How can a binder hold a surface that is oily in one place and acidic right beside it? This site on a DinB-like domain-containing protein from Comamonadaceae sets tryptophans and aliphatic side chains next to a run of carboxylates. Burying the first kind is generally favorable, while burying the second is costly unless polar partners replace the water.

The target sequence: MPDPQGGGGHHNARMTERATFGITALRYAGAHIVEAMMGLVDAAHARWDVLPAPTRVNEVVDHLVEGDTVITLFPDEDGGWAPGPEVKVDVLAEGVETLALAEESPGRRLHDLPRF

The starting nanobody, numbered sequentially along its chain: QVQLQESGGGLVQAGGSLRLSCAASGTTVSSNSMGWYRQAPGKQREWVAGIKRSGETLYADFVKGRFTISRDNAKNTVFLQMNSLKPEDTAVYYCNRWTQFGDETDGPWGKGTQVTVSS

Co-folded model of the target and the binder:
Amino acid sequence: MPDPQGGGGHHNARMTERATFGITALRYAGAHIVEAMMGLVDAAHARWDVLPAPTRVNEVVDHLVEGDTVITLFPDEDGGWAPGPEVKVDVLAEGVETLALAEESPGRRLHDLPRF
Amino acid sequence: QVQLQESGGGLVQAGGSLRLSCAASGTTVSSNSMGWYRQAPGKQREWVAGIKRSGETLYADFVKGRFTISRDNAKNTVFLQMNSLKPEDTAVYYCNRWTQFGDETDGPWGKGTQVTVSS
Repeated sequence: MPDPQGGGGHHNARMTERATFGITALRYAGAHIVEAMMGLVDAAHARWDVLPAPTRVNEVVDHLVEGDTVITLFPDEDGGWAPGPEVKVDVLAEGVETLALAEESPGRRLHDLPRF
Repeated sequence: QVQLQESGGGLVQAGGSLRLSCAASGTTVSSNSMGWYRQAPGKQREWVAGIKRSGETLYADFVKGRFTISRDNAKNTVFLQMNSLKPEDTAVYYCNRWTQFGDETDGPWGKGTQVTVSS
């Protein structure tokens, strides 16, 4: 079997096909999600490779369409963050793309994320 | 003041096993998420494994199920069972407090315990 190939250089092309991002908070304008606090998750899903920063919803959608994984992260009792459900693209009336969760759990719904 | 004392390292042939210990004082192991880290010469310290207060464990991908973190609350001690060791595992190993997706800890760090895996 061929080995998986990752890029070795700087940001001149996608270096992996399966990047995982994490969202810790959402910003709303009215009822619409407009930004997410999003960072790049390490391979072990235990720390950040890139710390969260405000990210416009259309950029999050672009990552999802390109095949990246986006997960939610919720505050943990230990003072850290625990992975939650995966994010998917949802389409509102008039064709506006937004974010939804692939599966919802009590206390771990999209609206349960902190706002910023 | 928190003090951390790592032990159990040594020289081992590839494929072998070692069990590392981390005795803590000035903090209660069961009241914190705890982790193991390693640092090879010329490299940055990297996270290896963690255990949450709940007892849930997490591992870096490069250990691939070869390592097991555990704790003994009565001894206030954290362990790292290392099996199927590879030369790439050669490093000084450290324990410290850890939280999932938390800020990187600045310390305090113990002296660590050297693990050397010969081919």

Every structure and outcome here comes from a model's predictions, and nothing is measured at the bench. Each round makes changes to the template, the best design so far, and is compared with it. At the outset, the binder's CDR3 places F101 among target V41, H45, A46, R47, W48, L73 and W81, while S33 in CDR1 and R53 in CDR2 engage target D78.

What happens with Y59E, T99P and F101Y? The combination is predicted to be strongly deleterious. In the template, binder Y59 only grazes target A44, T99 lies against target D78 and G79, and F101 fills the hydrophobic patch. Proline could distort CDR3, but the variant has no reliable placement, so the cause stays open.

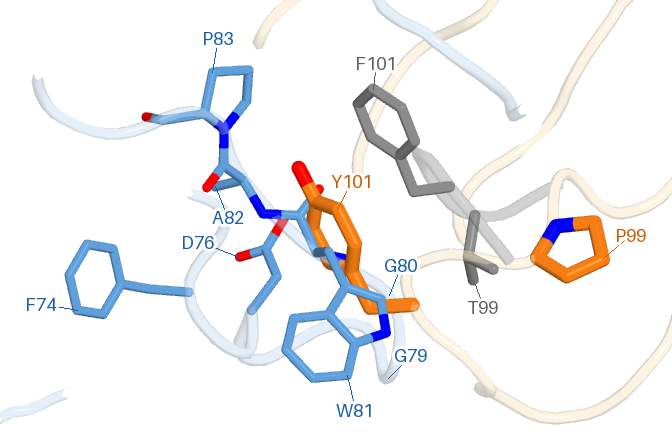
F101Y and T99P overlaid on the template's pose near target G79, W81 and P83, with old side chains gray, new ones orange and target residues blue. The close-ups each come from a single predicted structure, whose polar contacts are dashed; a bond that most other predictions lack is treated as absent in the text.

How does F101Y fare alongside K52Q and S54G? Predicted binding is much weaker, with no dependable pose. Binder K52 lies at the edge of target D76 and D78, and S54 makes no lasting contact. Removing a positive charge near these acids may matter, as may the hydroxyl added at 101.

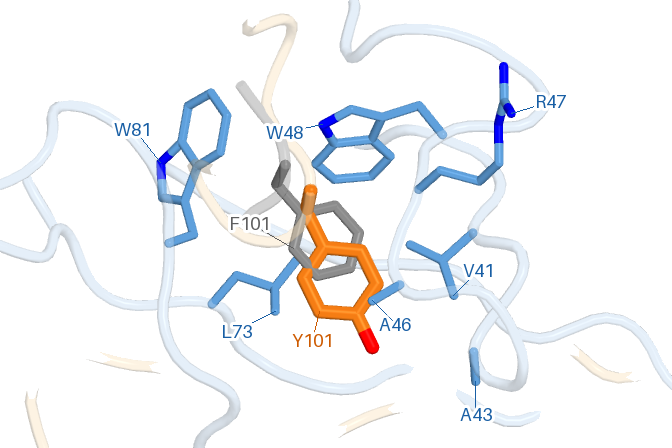
F101Y with target V41, W48, L73 and W81.

What about R53L, L58R and F101W? These changes are predicted to destabilize the complex greatly, leaving its geometry uncertain. Leucine cannot keep binder R53's salt bridge to target D78, and tryptophan may crowd the space F101 occupies. Binder L58 only brushes target A44 and H45.

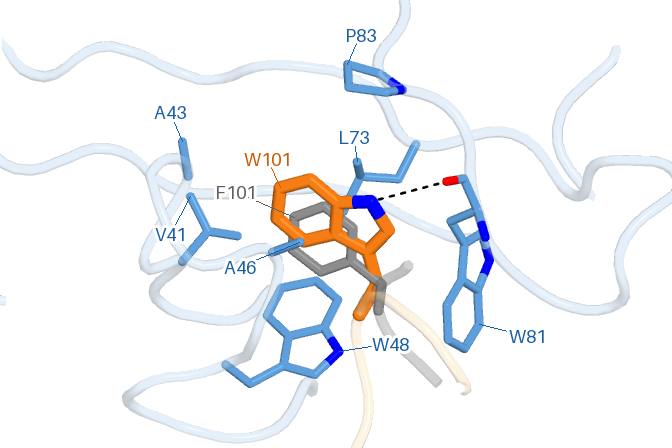
F101W with target V41, W48, W81 and P83.

What do S33E, T99G and F101L do? Predicted binding falls sharply, and the model cannot place the binder with confidence. Glutamate puts a negative charge where binder S33 hydrogen-bonds to target D78, which could be repulsive. Glycine may loosen CDR3, and leucine lacks F101's flat ring.

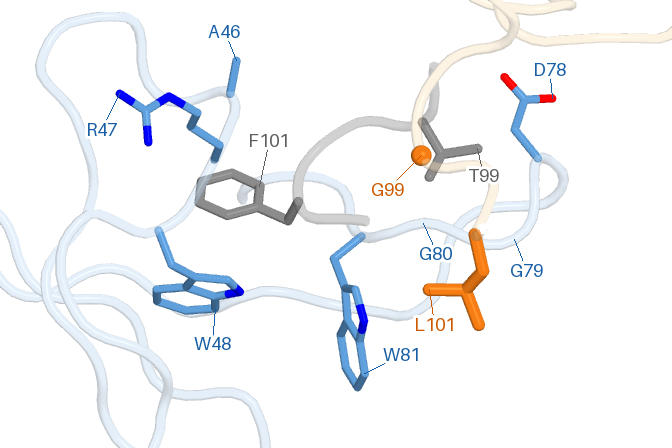
F101L and T99G overlaid on the template's pose near target W48, D78 and W81.

How does the pair R53N and F101K perform? It is predicted to be highly deleterious, and no convincing pose emerges. Asparagine gives up the charge that pairs with target D78, while lysine brings a charge toward target L73 and W81, where burial would probably be costly.

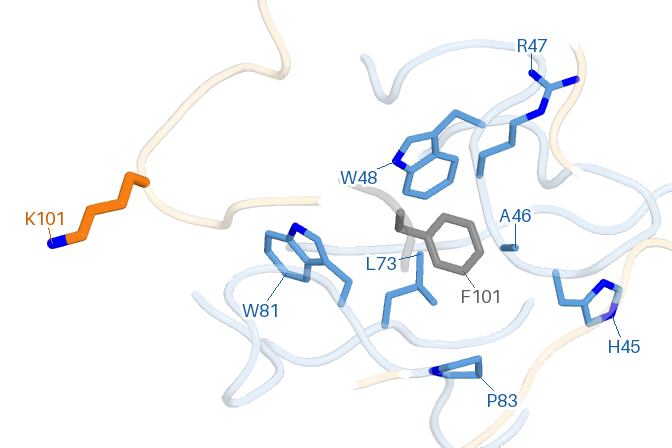
F101K overlaid on the template's pose near target W48, L73 and W81.

What follows from S33A, R53S and D103E? Predicted binding is stronger, and this becomes the template. Binder A33 rests against target D78 where serine made a hydrogen bond. S53 trades arginine's salt bridge for a hydrogen bond to D78 and retains the backbone bond. Position 103 has no stable contact before or after.

The pose also shifts. In the binder's framework, W47 gains target H45, and D61 meets target A44 through packing and a backbone hydrogen bond, while Q100 in CDR3 loses target H45, A46 and P83. Smaller side chains around D78 may permit this reseating, though no single change can be credited.

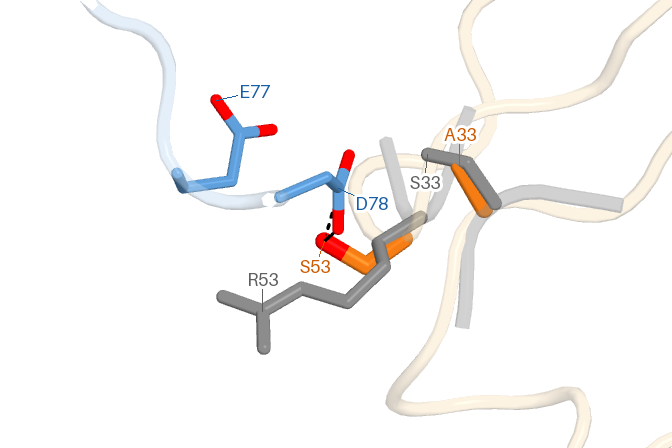
R53S and S33A with target E77 and D78.

What is the effect of Y59K and F101T? They are predicted to destabilize the complex severely, and the binding mode is unresolved. Binder Y59 has no regular target partner, whereas F101 now also reaches target P83 and bonds to target W48 through its backbone. Threonine is probably too small to fill that space.

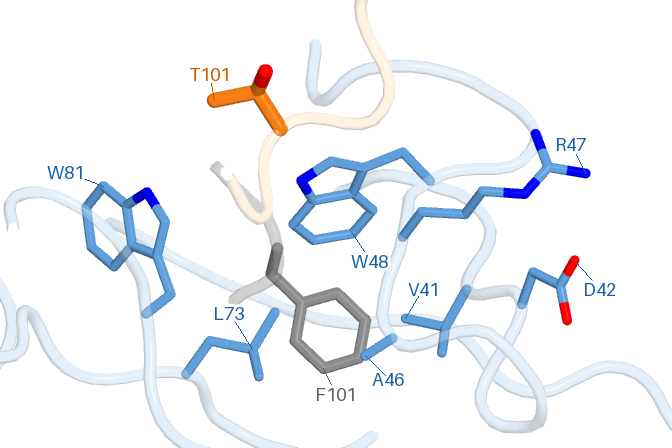
F101T overlaid on the template's pose near target V41, W48 and W81.

How do S53R, T99D and Q100M turn out? Predicted binding is far weaker, without a trustworthy pose. Aspartate at 99 would sit near target D78, inviting repulsion, and the restored arginine may not suit the shifted binder. Q100 bonds to target W81 through its backbone, which methionine could in principle preserve.

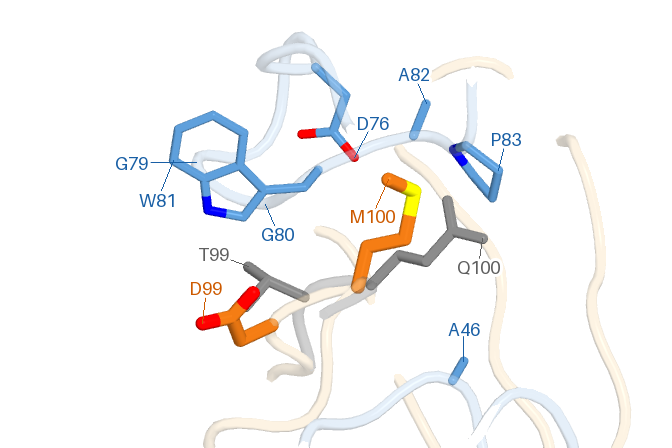
Q100M and T99D overlaid on the template's pose near target G79, G80 and W81.

And S53R with T99P? This pair is predicted to be very deleterious, with no settled placement. The binder gives up S53, which hydrogen-bonds to target D78, and rigidifies the position lying along target D78, G79 and G80. Either change could be responsible.

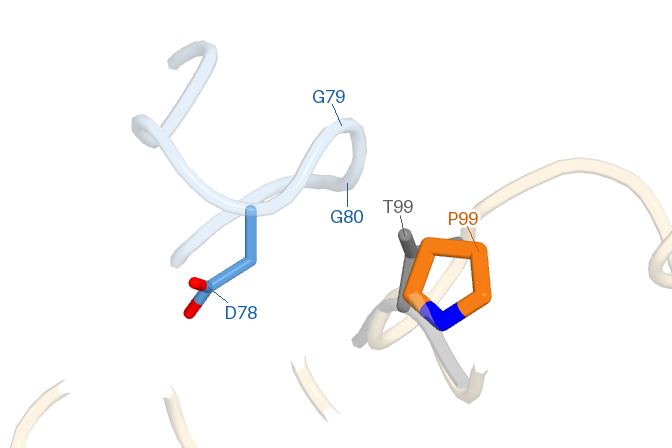
T99P with target D78, G79 and G80.

What comes of S53P, S54T and F101Y? Predicted binding drops steeply, and the interface cannot be modelled reliably. Proline has neither a hydroxyl nor a backbone NH, so it probably cannot reproduce binder S53's bonds to target D78. S54 only skims target E77, and tyrosine's own effect remains hidden.

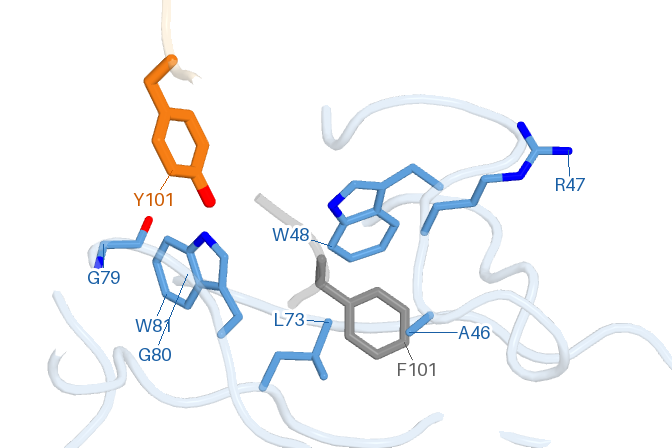
F101Y overlaid on the template's pose near target W48, L73 and W81.

What do S31L and T99N bring? They are predicted to destabilize the complex markedly, leaving no credible pose. Leucine adds hydrophobic bulk where binder S31 just reaches target D78, and asparagine alters the shape lying against target G79 and G80. These modest contacts do not explain so large a loss.

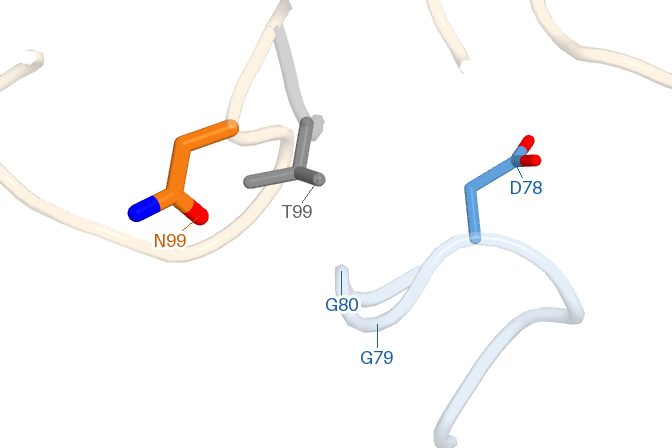
T99N overlaid on the template's pose near target D78, G79 and G80.

How does CDR3 respond to Q100L, F101Y and G102P? Predicted binding is much weaker, and the pose is undetermined. Binder G102 has little contact with target G80 and W81, but its neighbors Q100 and F101 form backbone hydrogen bonds to target W81, A46 and W48. Proline may bend this segment out of register.

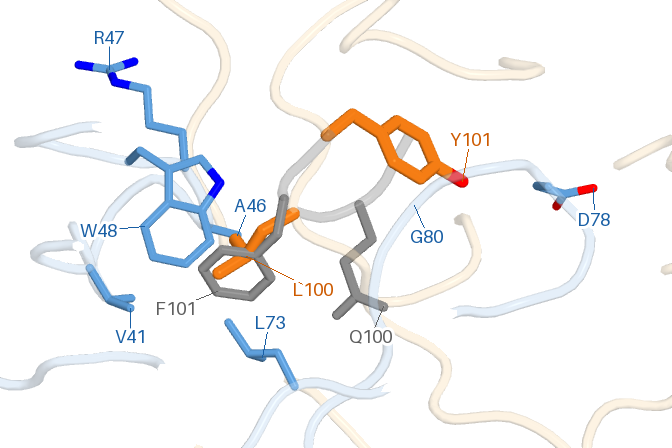
F101Y and Q100L with target W48, L73 and G80.

What about T99S with G102R? The changes are predicted to be deleterious, though less drastically. Binder S99 hydrogen-bonds to the backbone of target D78 but loses threonine's packing along D78 to G80. R102 loses glycine's faint contacts, while binder E103 picks up target L51. The lost packing or glycine's lost flexibility may outweigh these additions.

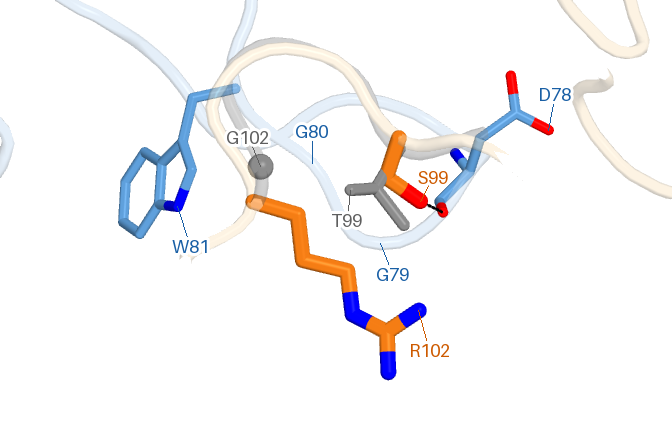
T99S and G102R with target D78, G80 and W81.

What happens with N32S and T99R? The pair is predicted to stabilize the complex and is carried forward. Binder position 32 stays on the fringe of target D78, and R99 packs only against target G79, where threonine also met D78 and G80. The contacts do not explain the gain, although a positive charge may suit the nearby acids.

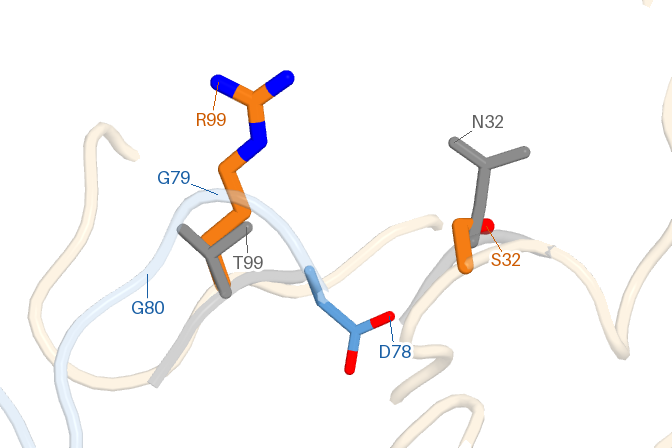
T99R and N32S with target D78, G79 and G80.

How do S32P, S54Q and F101Y compare? They are predicted to be neutral, so the template stays. Binder P32 loses a marginal contact with target D78, and Q54 keeps the hydrogen bond that S54 now makes to target E77. Y101 reproduces phenylalanine's packing and backbone bonds. Tyrosine can therefore fit, which suggests that its earlier losses depended on the accompanying changes or the template.

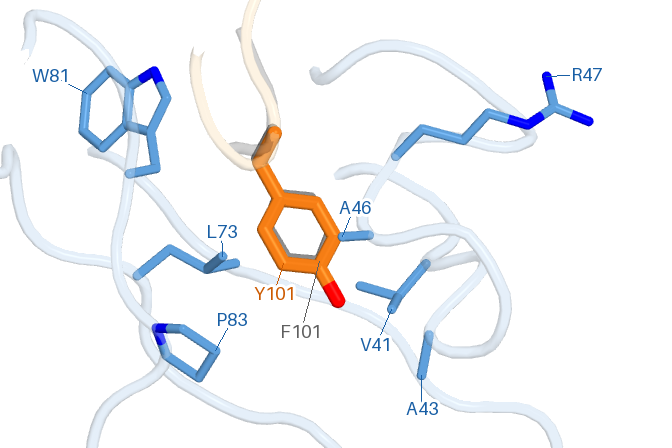
F101Y with target V41, L73, W81 and P83.

What results from S54H, Q100Y and E104Y? Predicted binding is far weaker, with no firm pose. Tyrosine removes the salt bridge that binder E104 makes with target R47 in this template. The rings at 54 and 100 may also disturb the hydrogen bonds to target E77 and W81.

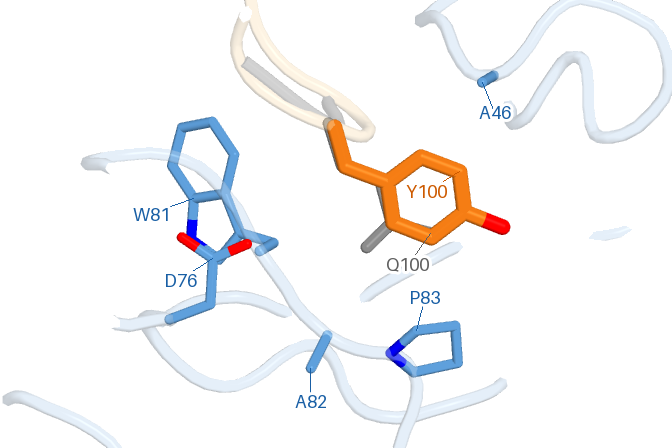
Q100Y with target D76, W81 and P83.

How do S31F, S53E and F101W fare? They are predicted to be strongly deleterious, and the binder's position is uncertain. Glutamate at 53 would confront target D78 with like charge, and phenylalanine at 31 adds bulk beside it. Tryptophan may be oversized at 101, but it never appears alone.

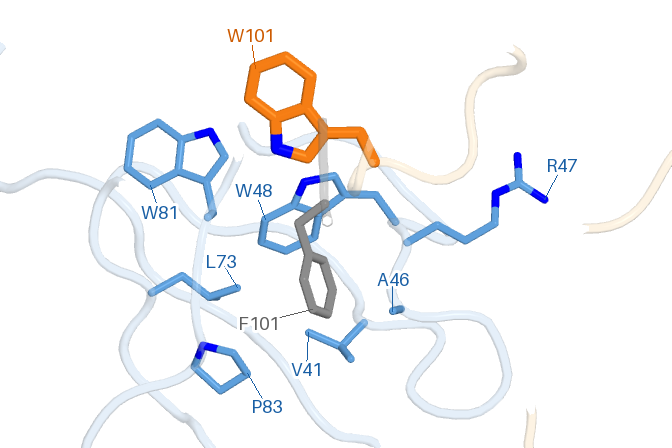
F101W overlaid on the template's pose near target W48, L73 and W81.

What do S32N, L58V and F101Y produce? The combination is predicted to be beneficial and becomes the template. Restored binder N32 remains peripheral to target D78, V58 lightly touches target A46 where leucine had no consistent contact, and Y101 keeps phenylalanine's contacts. Binder R99 gains a hydrogen bond to the backbone of target D78, while E104 loses its salt bridge to target R47, which thus appears dispensable. The gain may reflect better seating, but cannot be assigned to one change.

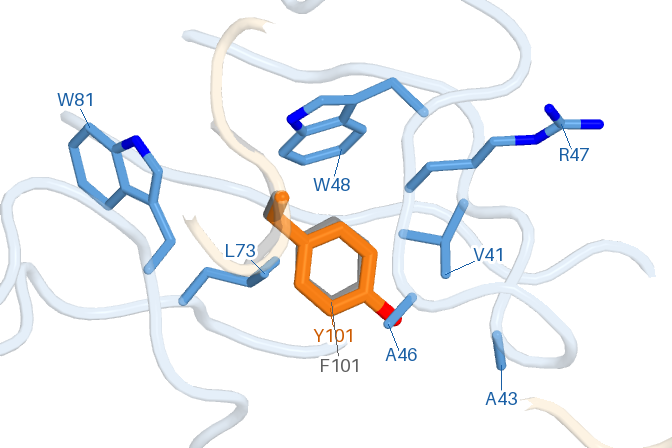
F101Y with target V41, W48, L73 and W81.

What about S53D, R99K and Y101S? These are predicted to destabilize the complex greatly, and no reliable pose is found. Aspartate brings another acid to target D78, lysine may not reproduce arginine's bond to that residue's backbone, and serine leaves the hydrophobic patch largely unfilled.

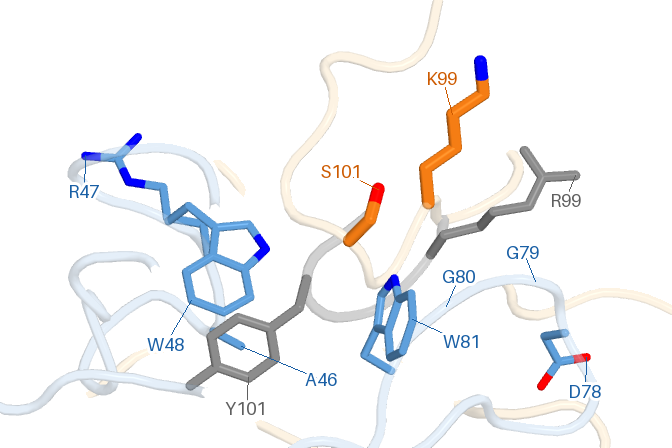
Y101S and R99K overlaid on the template's pose near target W48, D78 and W81.

The best design overall carries S33A, R53S, L58V, T99R, F101Y and D103E. Its interface is modelled with confidence, and its predicted binding is much stronger than the starting nanobody's.

Its sequence: QVQLQESGGGLVQAGGSLRLSCAASGTTVSSNAMGWYRQAPGKQREWVAGIKSSGETVYADFVKGRFTISRDNAKNTVFLQMNSLKPEDTAVYYCNRWRQYGEETDGPWGKGTQVTVSS

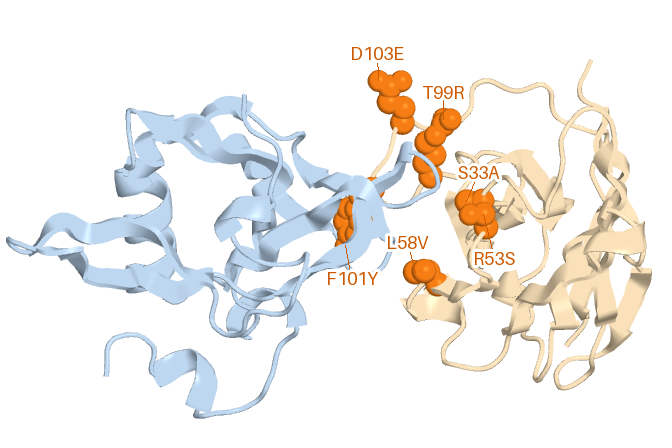
The whole final complex, with the target pale blue, the binder pale orange and side chains that differ from the start as orange spheres.

So what does this target want? The predictions favor phenylalanine or tyrosine at binder position 101, packed among target V41, A46, R47, W48, L73, W81 and P83, with the backbone of 100 and 101 hydrogen-bonded to the target. At the acidic stretch, they favor small A33 and S53 around target D78, a hydrogen-bonding side chain at 54 for target E77, K52 paired with target D76, and R99 along target D78 and G79. The binder's framework residues W47, D61 and F62 complete the interface at target A44 to A46.

The predictions disfavor designs with acids at binder positions 33, 53 or 99, proline at 53, 99 or 102, or anything tried at 101 other than those two aromatics. Because every round combines changes, these are patterns across designs, and no individual substitution is proven responsible.